Designing a minibinder for an archaeal peptidase A2 domain-containing protein

The target is an archaeal peptidase A2 domain-containing protein, or possibly one domain of it: MGRIYKAVKLSSGKKSEMTVAFVDTGADETVISKRIAKKLDLKMYGEYEALSAAKEKITGKLATVTISDGKIADELVVGVSDQVFMESDEEGVETIIGIDFLQRNNVRLSFKR

The starting design is a 65-residue minibinder: SRIFARVAEEEGDKVIFELTDEDDEVLLRLYAEVDEDGNLKIKKPETLSGYDFYVDKDGNVIVVN

The site centres on the target's strands and neighbouring loops. Target Tyr5, Ala7, Val8, Met18 and Val20 offer a largely hydrophobic surface, while Arg3, Tyr5, Gly70 and Gly92 offer backbone hydrogen bonds. All structures and binding effects here come from computation, not measurement.

Each candidate adds substitutions to the best binder so far, the incumbent, and they are kept only if predicted binding improves.

1. What does Phe17Ile/Ile42Asn do? Result: predicted binding is much weaker. Binder Phe17 lies against target Ala7, Met18, Thr19 and Val20, while binder Ile42 only grazes target Ala7. The candidate cannot be placed reliably. Losing the broad ring could be responsible, as could putting a polar residue at a hydrophobic strand position.

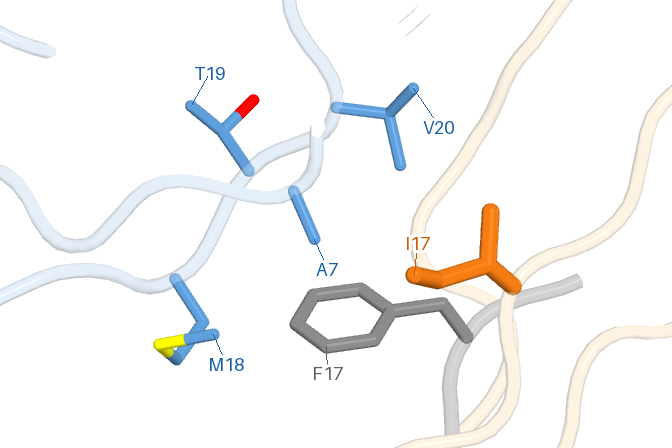
Phe17Ile beside target Ala7, Met18, Thr19 and Val20, with the old side chain gray, the new one orange and target residues blue. Dashes in these pictures mark polar contacts in a single prediction; only those that persist from model to model count as bonds in the text.

2. How does Ile3Val/Lys57Glu fare? Result: computed binding goes down. In a binder loop, Ile3 reaches target Arg3 and Tyr5, but the shorter valine keeps only Tyr5. Binder residue 57 hardly meets target Lys71 with either charge. Lost packing may contribute, although binder Val34 gains contact with target Met18.

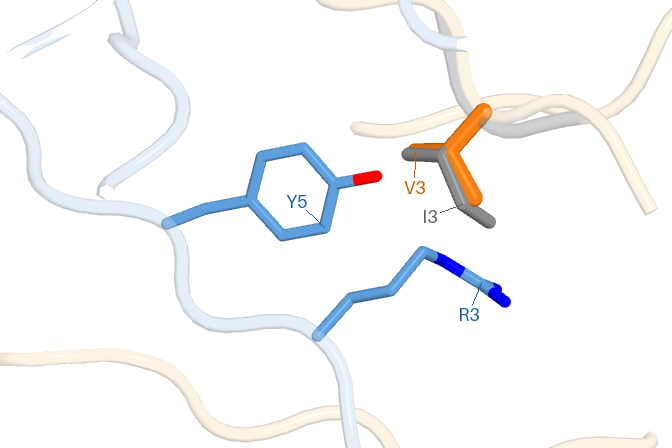
Ile3Val with target Arg3 and Tyr5.

3. What about Tyr54Arg/Asp58Gly? Result: the modelled interaction gets weaker. Arginine gives up the tyrosine's packing against target Lys112. Glycine, in a binder loop, preserves a backbone hydrogen bond to target Lys6 but cannot replace the aspartate's salt bridge to target Lys71. Either change could contribute.

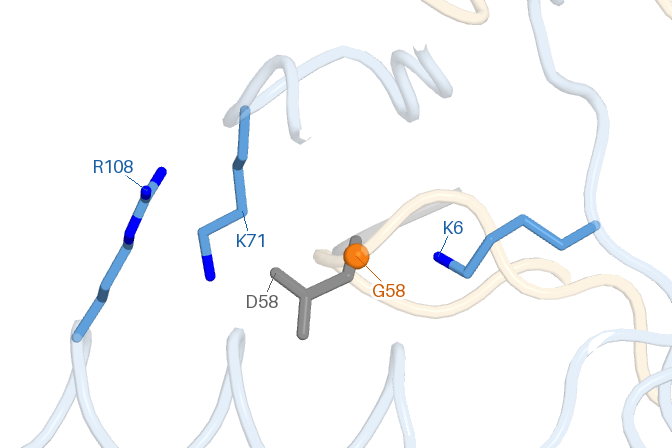
Asp58Gly with target Lys6, Lys71 and Arg108.

4. What follows from Arg2Ala/Gly38Leu? Result: the pair is predicted to be harmful. Alanine removes the salt bridge to target Glu91, and leucine packs against target Lys9 where glycine makes a backbone hydrogen bond. New nonpolar contacts apparently fail to repay these polar losses.

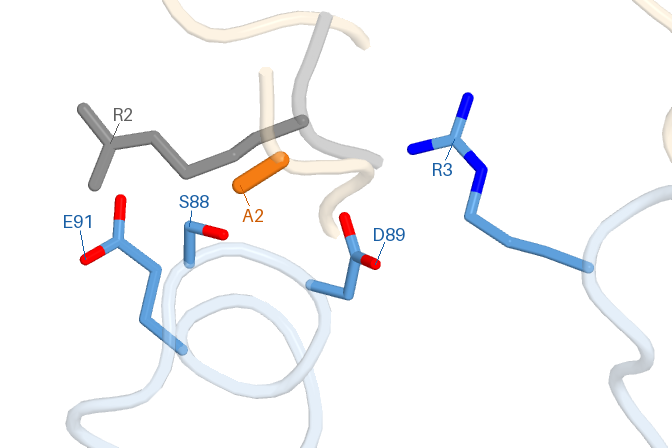
Arg2Ala with target Arg3, Ser88, Asp89 and Glu91.

5. How does Asp52Ala/Val61Asp compare? Result: computed binding drops sharply. In the incumbent, Asp52 forms a salt bridge with target Arg113, and Val61 both pairs with the backbone of target Tyr5 and packs against it. No dependable pose emerges for the candidate. Removing one charge from its partner and placing another beside an aromatic ring are both plausible costs.

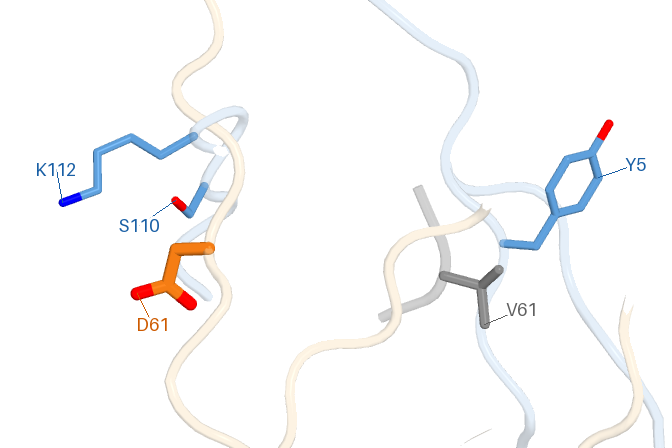
Val61Asp, overlaid on the incumbent's pose, with target Tyr5, Ser110 and Lys112.

6. What happens with Phe17Tyr/Leu40Asn? Result: this is expected to be a much weaker binder. Binder Phe17 and Leu40 both cover target Ala7 and Met18, and each substitution brings a polar group to that greasy patch. The mismatch is a likely cause, though the candidate's placement is too uncertain to show it.

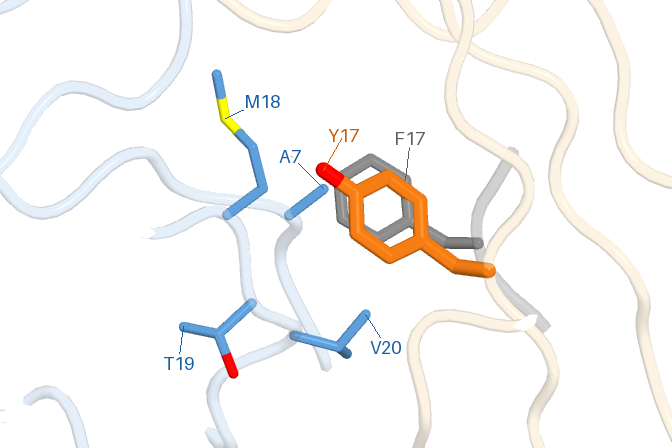
Phe17Tyr with target Ala7, Met18, Thr19 and Val20.

7. What is the effect of Leu40Trp/Lys41Arg? Result: predicted binding is weaker. Tryptophan leaves target Ala7 and spreads onto Lys9, Ser68, Asp69 and Gly70, pairing with the Gly70 backbone. Arginine loses the lysine's hydrogen bond to that same glycine. A wider footprint, it seems, need not fit better.

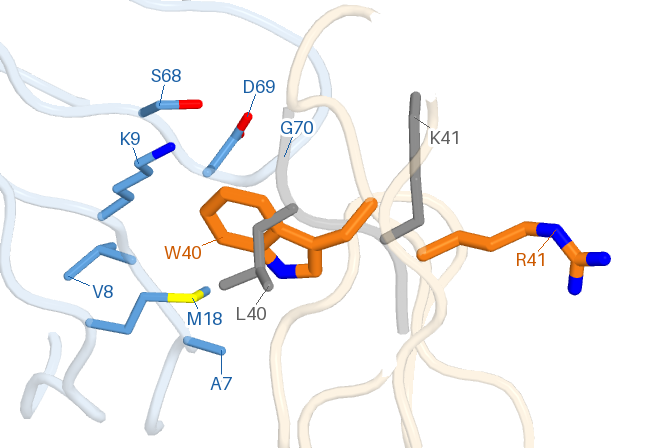
Leu40Trp/Lys41Arg with target Ala7, Val8, Lys9, Met18 and Ser68 to Gly70.

8. Where does Asn39Leu/Tyr54Glu lead? Result: the modelled interaction gets much stronger, and this candidate becomes the incumbent. On the binder's fourth strand, Asn39 meets only target Gly70, whereas leucine lies along Gly70, Lys71, Ile72 and Ala73. Binder Leu40 gains backbone pairing with target Asp69, and binder Asp58 switches its backbone hydrogen bond from target Lys6 to Gly70. Binder Glu54 gives up the contact with target Lys112. Leucine's nonpolar packing along the loop is the likelier explanation, but neither substitution is tested alone.

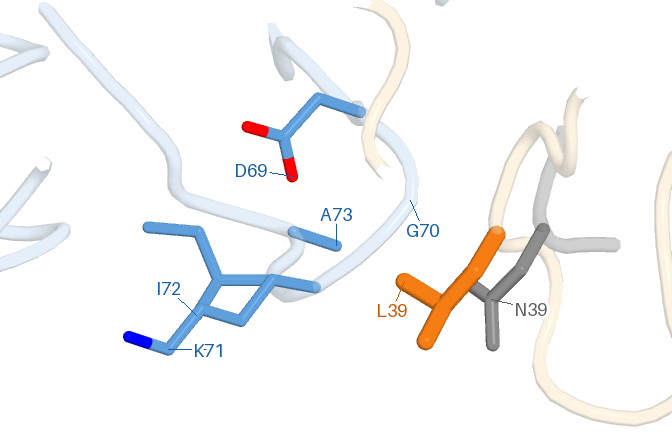
Asn39Leu with target Asp69, Gly70, Lys71, Ile72 and Ala73.

9. What does Asp58Tyr/Val63Ala do to this incumbent? Result: computed binding falls. Tyrosine keeps the contacts with target Gly70 and adds Lys71. Alanine retains backbone pairing with target Arg3 but loses the valine's packing on Arg3 and Tyr5, suggesting that side chains also matter along the binder's sixth strand.

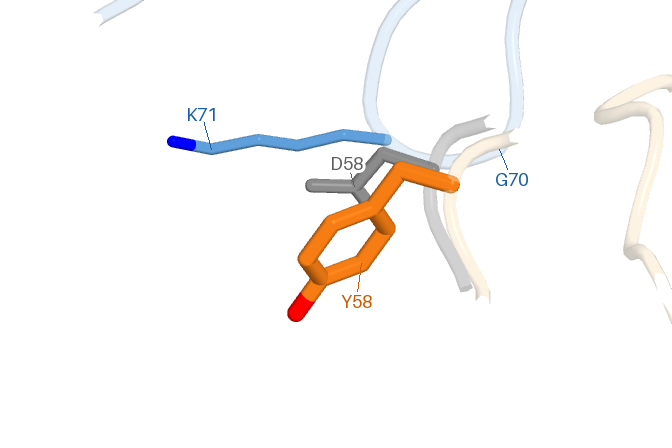
Asp58Tyr with target Gly70 and Lys71.

10. How about Val7Leu/Ala32Phe? Result: the pair is predicted to be very harmful. Despite its length, leucine only brushes target Met18, which valine packs against. Phenylalanine newly reaches target Ala7, while binder Leu19 loses target Val20 and binder Gly38 loses its hydrogen bond to target Lys9. The added bulk may shift the binder's sheet.

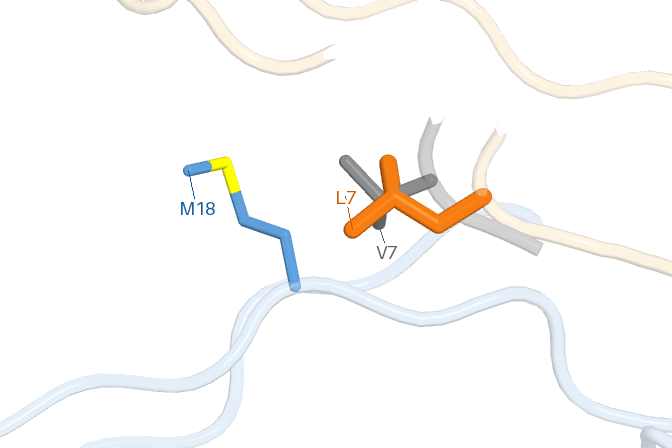
Val7Leu with target Met18.

11. What comes of Asn60Arg/Val61Met? Result: predicted binding is far weaker. Binder Asn60 hydrogen-bonds to target Lys6, next to the pairing of binder Val61 with target Tyr5. The candidate has no trustworthy pose, so disruption of this paired strand by longer side chains remains an inference.

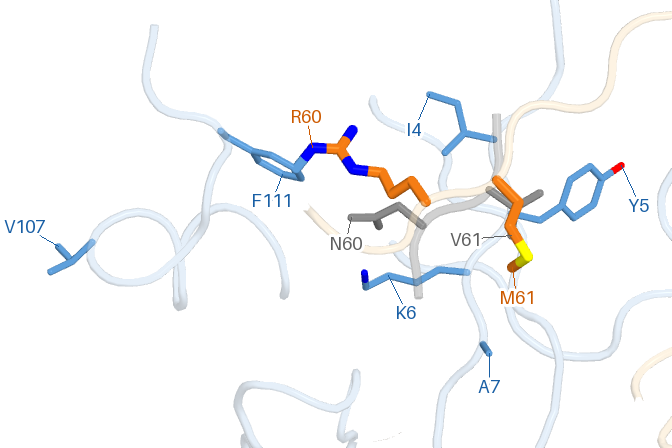
Asn60Arg/Val61Met with target Ile4 to Ala7, Val107 and Phe111.

12. How does Ile3Val/Leu40Phe perform? Result: the modelled interaction gets much weaker. Valine again loses target Arg3. Phenylalanine adds packing on target Lys9 and Met18 but forfeits the leucine's backbone bonds to target Asp69 and Gly70. The ring may push the binder away from that loop.

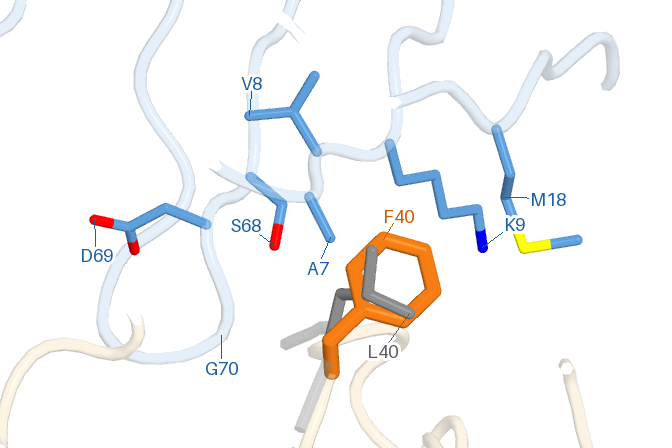
Leu40Phe with target Ala7, Val8, Lys9, Met18 and Ser68 to Gly70.

13. What does Phe4Tyr/Lys41Asp change? Result: computed binding goes down steeply. Either ring rests on target Gly92, but aspartate loses the lysine's hydrogen bond and packing with target Gly70. Binder Asp58 also lets go of that glycine. A short acid cannot donate lysine's hydrogen bond, which may loosen the hold on the loop.

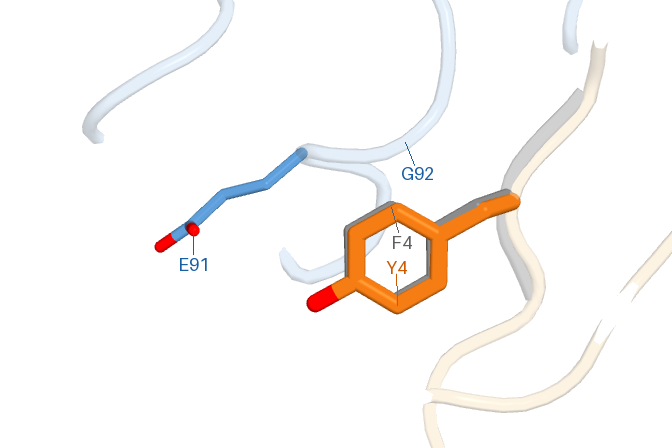
Phe4Tyr with target Glu91 and Gly92.

14. And Leu19Glu/Lys41Thr? Result: a far weaker binder is expected. In the incumbent, Leu19 covers target Val20 and Lys41 holds target Gly70. The new contacts cannot be modelled with confidence, but glutamate probably suits a nonpolar partner poorly, and threonine lacks lysine's reach.

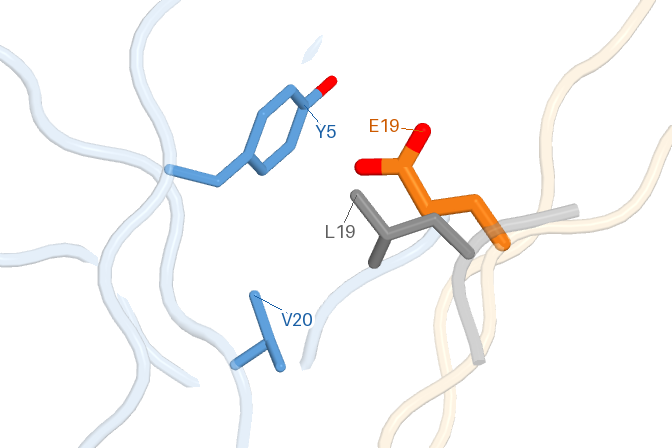
Leu19Glu, overlaid on the incumbent's pose, with target Tyr5 and Val20.

15. What happens with Val7Phe/Val61Ile? Result: predicted binding is much weaker. Phenylalanine still meets target Met18, and isoleucine keeps both pairing and packing with target Tyr5, so these contacts do not explain the drop. Elsewhere, binder Val34 and Gly38 lose target Met18 and Lys9 respectively, perhaps through crowding.

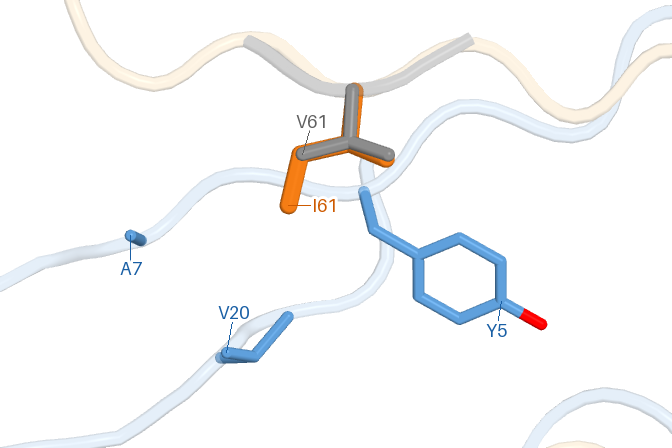
Val61Ile with target Tyr5, Ala7 and Val20.

16. How does Leu40Phe/Val63Ile fare? Result: the combination is predicted to be very harmful. Phenylalanine again adds target Lys9 and Met18, keeping the backbone bond to Asp69 but losing the one to Gly70. Isoleucine still pairs with target Arg3 but stops packing against it. Binder Lys41 and Asp58 each lose a contact with target Gly70, again suggesting a disturbed fit at the loop.

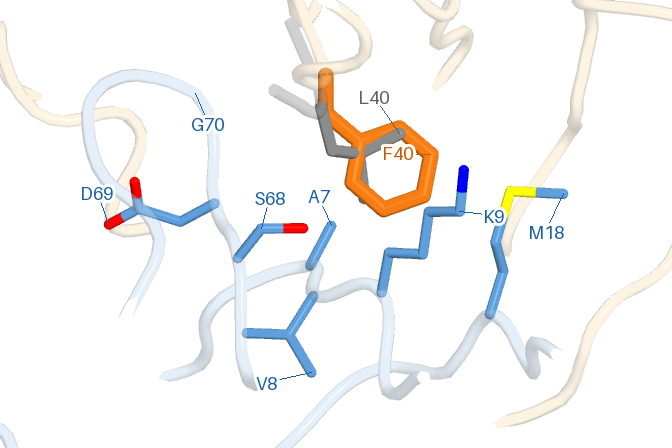
Leu40Phe with target Ala7, Val8, Lys9, Met18 and Ser68 to Gly70.

17. What about Thr47Asn/Val64Leu? Result: computed binding goes up, making this the incumbent. Neither binder position, 47 in a strand or 64 in a loop, holds a consistent target contact before or after. Binder Leu40 gains packing on target Met18 as binder Val34 loses it, but the contacts offer no clear explanation.

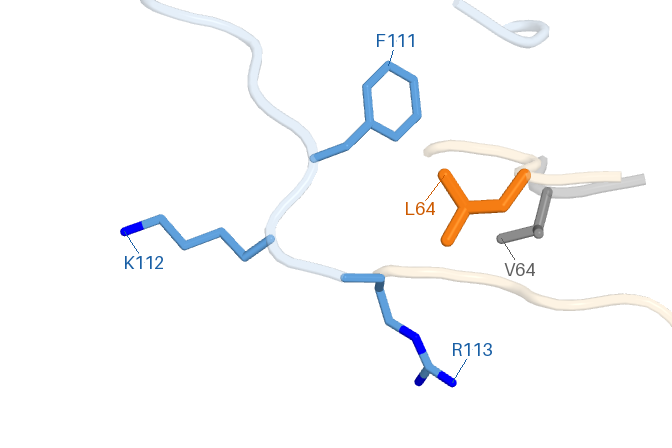
Val64Leu with target Phe111, Lys112 and Arg113.

The best design carries Asn39Leu/Thr47Asn/Tyr54Glu/Val64Leu, has a confidently modelled interface and is predicted to bind much more strongly than the start: SRIFARVAEEEGDKVIFELTDEDDEVLLRLYAEVDEDGLLKIKKPENLSGYDFEVDKDGNVIVLN

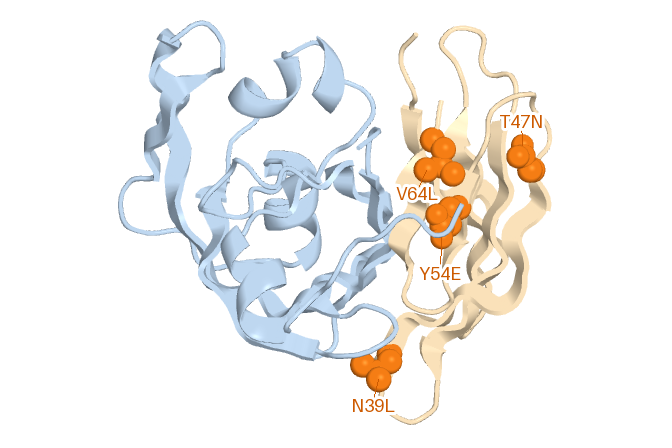
The final complex, with the target pale blue, the binder pale orange and side chains that differ from the start as orange spheres.

What does this target want? The predictions favor hydrophobic cover for target Ala7, Val8, Met18 and Val20, supplied by binder Ala5, Val7, Phe17, Leu19 and Leu40. They also favor a close fit to the target's Gly70 loop, with leucine at binder positions 39 and 40, lysine at 41 and backbone pairing from 40 and 58. Along target Arg3 to Lys6, they favor binder Ile3, Asn60 and the strand-pairing Val61 and Val63, while binder Arg2 supplies a positive charge for target Glu91.

Because substitutions come in pairs, individual lessons are tentative. Still, the predictions argue against added polarity at binder positions 17, 19, 40 and 61, extra bulk at 7, 40 and 61, and shorter side chains at 3, 41 and 63. They especially disfavor trading hydrogen bonds at the target's Gly70 loop for more side-chain contact.